# Shaping a minibinder against an antibiotic biosynthesis monooxygenase

The target, an antibiotic biosynthesis monooxygenase from Alphaproteobacteria: MRAIVAYLTAKTGMEDKFKEAMTAQAKRCLANEPGCLQFDVVQDPKDPTRFVMLEVYTDDAAIKAHTDSQHFKDFRAVSAELLADRKVEVFHMVSDGKTKRS

The starting binder, a 75-residue minibinder: MELSEEESEDELLRIIIVLQEYGPIDEDELRELFREARRVARSEEMYRRMFSQLSNLSDEERAYYERIFEEILNE

Co-folded model of the target and the binder:
Amino acid sequence: MRAIVAYLTAKTGMEDKFKEAMTAQAKRCLANEPGCLQFDVVQDPKDPTRFVMLEVYTDDAAIKAHTDSQHFKDFRAVSAELLADRKVEVFHMVSDGKTKRS
Amino acid sequence: MELSEEESEDELLRIIIVLQEYGPIDEDELRELFREARRVARSEEMYRRMFSQLSNLSDEERAYYERIFEEILNE
Repeated sequence: MRAIVAYLTAKTGMEDKFKEAMTAQAKRCLANEPGCLQFDVVQDPKDPTRFVMLEVYTDDAAIKAHTDSQHFKDFRAVSAELLADRKVEVFHMVSDGKTKRS
Repeated sequence: MELSEEESEDELLRIIIVLQEYGPIDEDELRELFREARRVARSEEMYRRMFSQLSNLSDEERAYYERIFEEILNE
């Protein structure tokens, strides 16, 4: 299992638009990608432009399927209009992140 | 200091994710991402293999990215 953490900064004034677009994209990833195990969208309560995506994938092949997806091709063009910055980090899972959400 | 093959592949994967999911902000960032990829790749083959994994590009984007990719390779 691999984890991806994406730190995304929305352009000032685009925060709500980005939140809405990214929330919809997270749902598409979970629905259409069997190897996408988690895709959470979180926002900094002190700075509404700052978002973090918390993603978990079964393996590197699942990450490739994610990056190659048509729904991300479509999203990529939209995000260019909404984002001021992004930083991505890739991790190995050291401890299983068992979800206790229903 | 030279990265292990796994460390290089992880750094290249990060760059692939940025380019595939979000794209560069502008051409300067695209050049810097390819320079970073060239720096962390252990060989020209590994650098070219990273580029071959960029599958979300239109034909126009691919031609544009490829020109810059080759410019950076030849620096």

All structures and binding changes here are computed predictions, and none has been confirmed by measurement.

## The site

The target offers a mixed surface. Its strands supply I4, V88 and V90, along with the charged R2, E55, D85 and R86, while a helical stretch from I63 to R76 forms the other side. The binder lays helix 1 across this surface. The following loop runs past target R86, and binder residues further along the chain reach target D68 and R76.

Each mutant is compared with the parent sequence, meaning the best design up to that point.

## Helix 1 and the adjoining loop

With E21D, binding is predicted to improve greatly. Binder E21, near the end of helix 1, hydrogen bonds to target H66 and rests against H66 and F72, but it also brings its negative charge close to target E55. Aspartate is one methylene shorter. In this model it keeps the H66 and F72 contacts and stays clear of E55, so reduced repulsion is a plausible explanation. This mutant becomes the parent sequence.

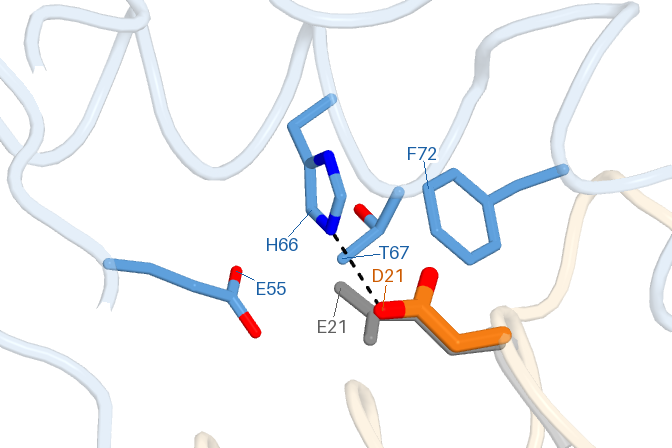
E21D beside target E55, H66, T67 and F72, with the old side chain in gray, the new one in orange and target residues in blue. Throughout, dashed lines are the polar contacts of just the one model drawn; the text counts only contacts that most of the models share.

D10E+E61K is evaluated next, and the prediction for binding is strongly unfavorable. In the parent sequence, binder D10 in helix 1 forms a salt bridge with target R2, and binder E61 in helix 4 forms one with target R76. The mutant cannot be placed reliably on the target. Lysine would set a positive charge against R76, but the longer acid at position 10 may also contribute. Neither edit is kept.

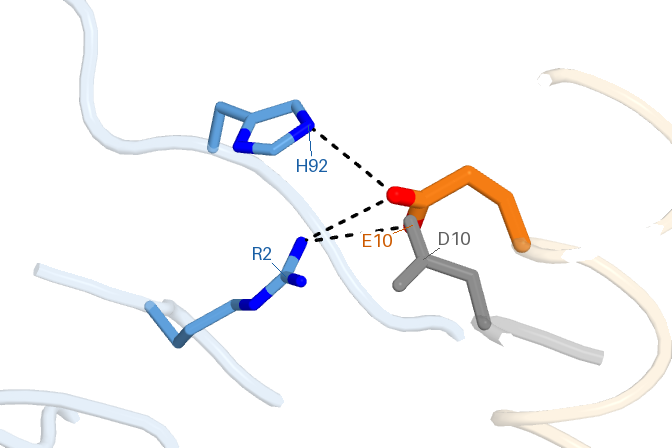
D10E with target R2 and H92.

In the D21E+I25E mutant, predicted recognition of the target is far poorer than in the parent sequence. Glutamate at binder position 21 again approaches target E55. In the loop, binder I25 had lain against target A84 and R86, whereas E25 gives up those contacts and sits near target D85. Both edits thus bring acid toward acid, a likely cost, and both are dropped.

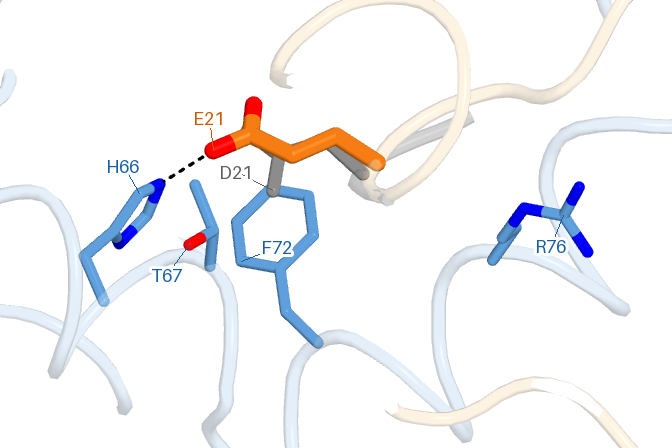
D21E with target H66, T67, F72 and R76.

Versus the parent sequence, P24A is probably a much weaker binder. Binder P24 only grazes target R76 and R86, yet with alanine the binder adopts a different pose, in which A24 meets target V88. Proline restricts the backbone, so its role may be to shape the loop leaving helix 1. The proline stays.

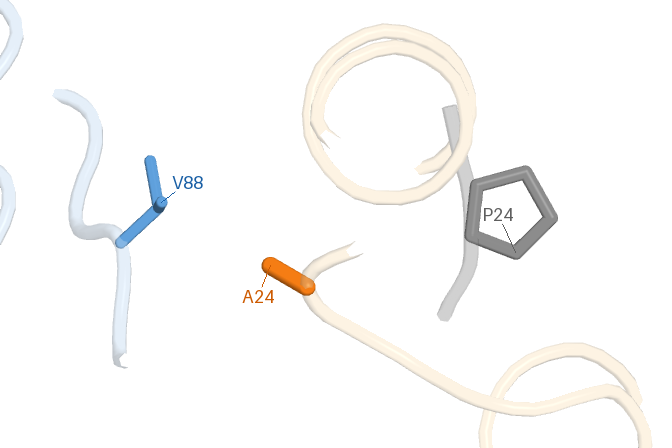
P24A near target V88, with the old binder laid onto the new pose.

## The middle of helix 1 and the flanking helices

With R14Y+L19H+Q53K, binding is predicted to weaken sharply. In the parent sequence, binder R14 leans on target V88, the backbone of binder L19 hydrogen bonds to target R76, and binder Q53 in helix 3 just brushes target D68. No trustworthy arrangement emerges for the mutant, so there are no new contacts to assign the loss to any one edit. The set is discarded.

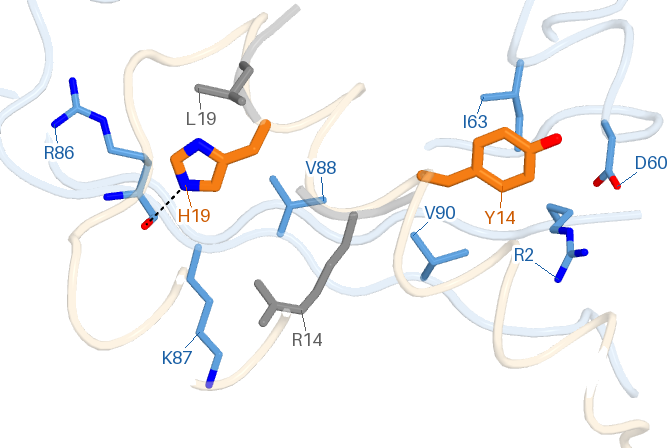
R14Y and L19H with nearby target residues, including R2, I63, R86, V88 and V90.

For R14V+L19Y+L57H, the computed verdict on binding is unfavorable. Binder V14 keeps the contact with target V88 and adds V90, and H57, in a binder loop, gains a hydrogen bond to target R76. However, Y19 loses the backbone bond to R76. Elsewhere, binder E6 lets go of target H92, binder Q20 and S55 trade target D68 for R76, and binder D21 nears target E55. The local gains apparently fail to pay for this rearrangement, and the parent sequence stands.

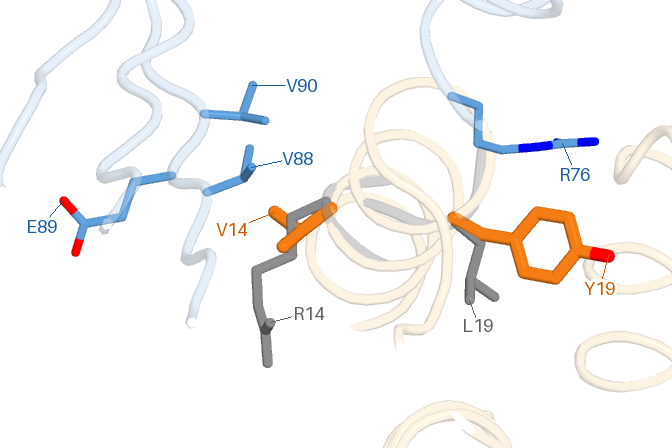
R14V and L19Y with target R76, V88, E89 and V90.

In the A63E mutant, predicted recognition is about equal to that of the parent sequence. Binder position 63 lies in helix 4 and makes no lasting contact with the target as either alanine or glutamate. The added charge seems to have nothing to act on, and it is not adopted.

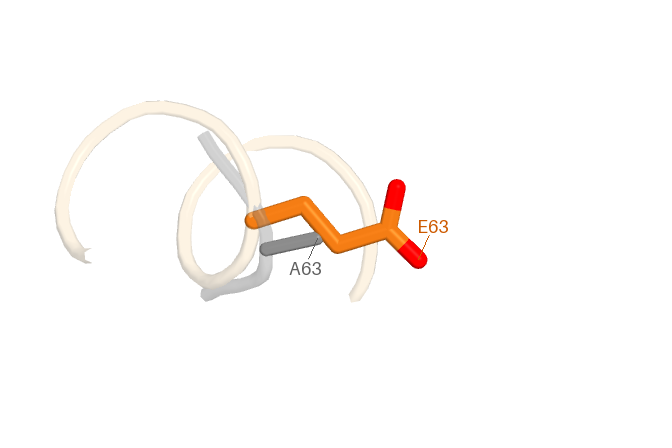
A63E, with no target residue close enough to be drawn.

Versus the parent sequence, V18I is expected to bind about equally well. Both branched, nonpolar side chains lie against target R86 and V88 from helix 1. The extra carbon finds no new partner, and neighboring binder I17 loses touch with target T67. Valine remains for now.

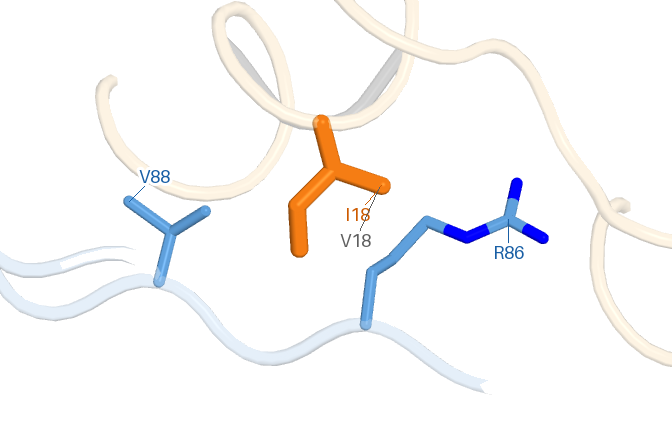
V18I with target R86 and V88.

## Polar contacts and the loop beside the strands

With D10Q+D21H, modelled binding weakens greatly. Neutral glutamine cannot reproduce the salt bridge from binder D10 to target R2 and only skims R2 and H92. Binder H21 still fits against target H66 and F72 but lacks the hydrogen bond to H66, and the bond from binder E6 to target H92 also disappears. Either edit could be responsible, and neither is retained.

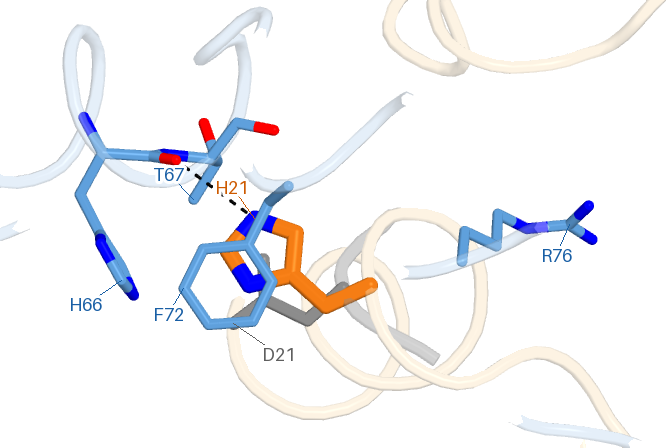
D21H with target H66, T67, F72 and R76.

The binding prediction for I25V+L57E+E61M is unfavorable. The smaller binder V25 keeps target R86 but loses A84. Binder E57 forms a salt bridge with target R76, while M61 abandons the one that E61 made. Binder Q20 also loses its bond to the target T67 backbone, and binder Y22 shifts from target F75 toward F72. Relocating the salt bridge does not appear to offset these losses, so the edits are set aside.

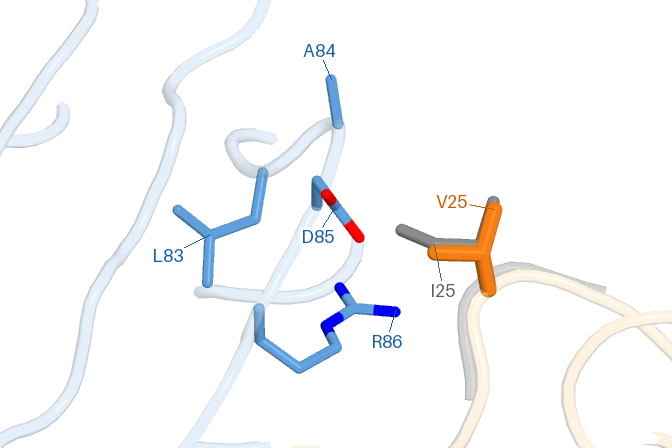
I25V with target L83, A84, D85 and R86.

In the P24L mutant, recognition is computed to be far poorer than in the parent sequence. The light contacts of binder P24 with target R76 and R86 give way to a complex too uncertain to interpret. Since both a small and a large replacement fare badly, the proline's hold on the backbone probably matters more than its size. P24 is kept.

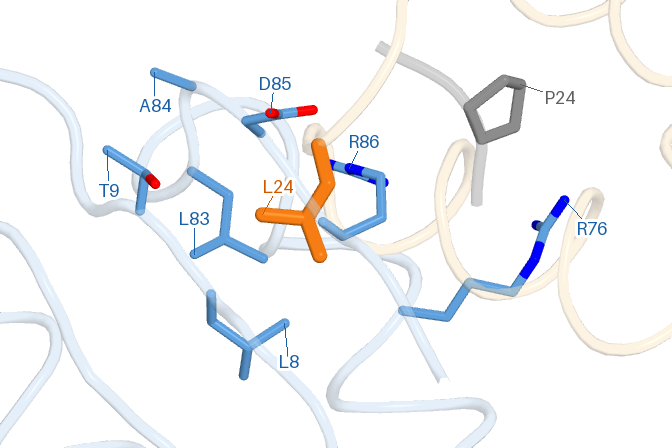
P24L laid onto the earlier design's pose, near target residues including R76, L83, D85 and R86.

Versus the parent sequence, S4T+V18I+I25A is probably the stronger binder. Binder position 4 stays off the target, I18 contacts target V88 but no longer R86, and A25 withdraws from target A84 and hardly reaches R86. Binder Y22 also loses a backbone bond to target S79. These contacts do not explain the gain. V18I alone was neutral, which points to the other edits or to the combination. All three enter the parent sequence.

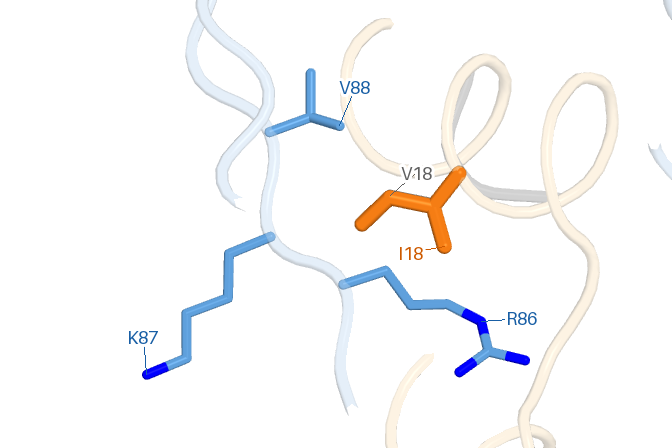
V18I with target R86, K87 and V88.

With D21E+E29D+N56Y, predicted binding falls steeply. Binder D29, in helix 2, exchanges proximity to target D85 for a salt bridge with R86. Binder Y56 bonds to the backbone of target D68, where N56 had bonded to that of T67. Meanwhile, binder E21 again approaches target E55, binder I17 loses target I63, and binder Q20 no longer nestles against T67. The result fits a preference for aspartate at position 21 without isolating it, and none of the edits is kept.

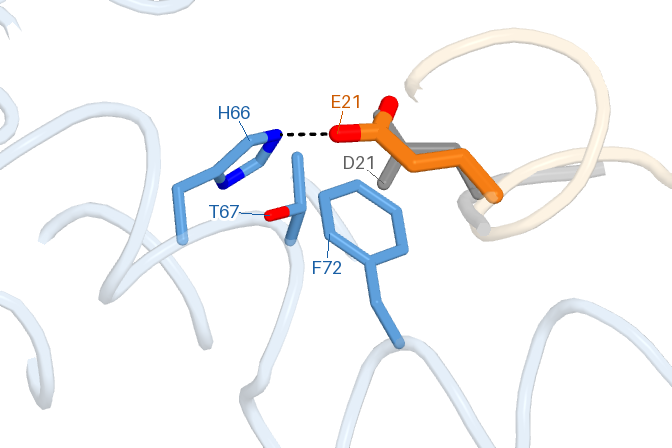
D21E with target H66, T67 and F72.

## The face of helix 1 and the R76 edge

L19Y is assessed alone, and its predicted effect on binding is strongly unfavorable. The binder's backbone bond to target R76 survives, and binder Y22 even regains its bond to target S79, so the contacts offer no explanation. Leucine may support the binder's own fold in a way that a bulkier, more polar ring cannot. L19 stays.

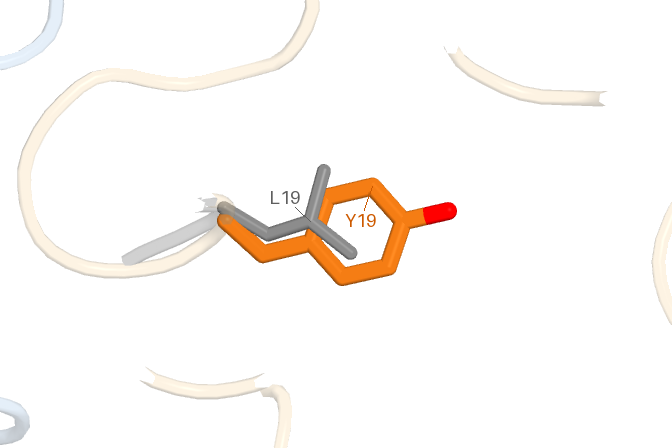
L19Y, with no target residue near enough to be shown.

In the D10R+I17L+Y22W mutant, modelled recognition is far poorer than in the parent sequence. Binder R10 touches target V90 but forfeits the salt bridge to R2. Binder L17 keeps target I4 and V88 while losing I63 and T67. Binder W22 retains the tyrosine's contacts with target L8, F75 and L83 and reaches further, to residues including A6, M22, M53 and F72. A wider footprint does not rescue the set, though the tryptophan's own effect is unknown. The parent sequence is unchanged.

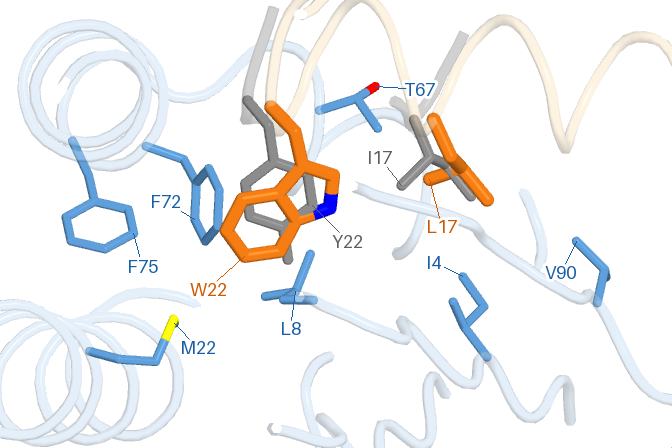
Y22W and I17L with target I4, L8, M22, T67, F72, F75 and V90.

Versus the parent sequence, L13E is expected to bind much more weakly. Binder L13 covers the nonpolar target residues I63 and V90. Glutamate gives these up, comes close to target D60, and pairs with target R2, while binder D10 loses its own bridge to R2. The new salt bridge thus seems merely to replace an old one, at the cost of packing and added repulsion. Leucine is retained.

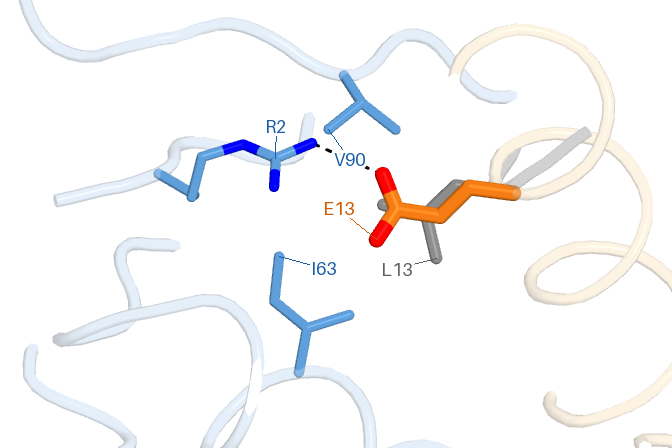
L13E with target R2, I63 and V90.

With L57E+Y64L, binding is predicted to improve. Binder E57, like the leucine before it, makes only glancing contact with target R76, and position 64 in helix 4 has no persistent target contact before or after. Binder Y22 picks up target F72, while binder S55 loses its bond to target D68. Longer-range attraction to R76 or a change in the binder's internal packing could contribute, but the contacts do not settle it. Both edits are carried forward.

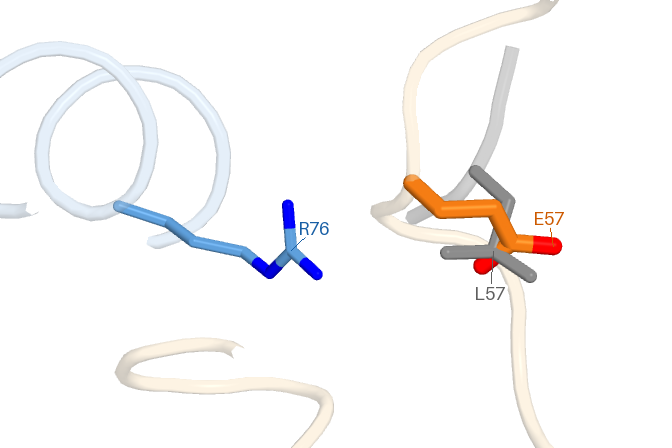
L57E with target R76.

## What the target wants

The best design overall carries S4T+V18I+E21D+I25A+L57E+Y64L and is predicted to bind far better than the start, with a confidently modelled interface.

Its sequence: MELTEEESEDELLRIIIILQDYGPADEDELRELFREARRVARSEEMYRRMFSQLSNESDEERALYERIFEEILNE

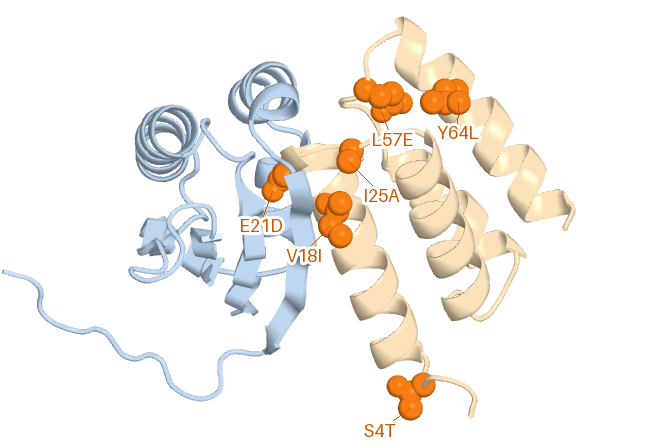
The whole final complex, with the target in pale blue, the binder in pale orange and side chains that differ from the start as orange spheres.

The predictions favor a nonpolar face on binder helix 1: L13 against target I63, I17 against I4, I63 and V88, and valine or isoleucine at position 18 against V88. The aromatic binder Y22 sits among target A6, L8, F72, F75 and L83.

At binder position 21, they favor a short acid that hydrogen bonds to target H66. Aspartate is the clearest single gain, although it too lies near target E55 in the final model, so any repulsion is probably eased rather than removed.

Around this core, the favored designs keep binder D10 paired with target R2, binder E61 paired with target R76, and binder Q20 bonded to target T67 and D68. They also keep binder L19 and P24, whose value the contacts understate.

The predictions argue against charge at binder position 13, tyrosine at 19 and replacing the proline at 24. Less directly, since those edits came in groups, they argue against breaking the R2 or R76 salt bridges and extending acids toward target E55 or D85.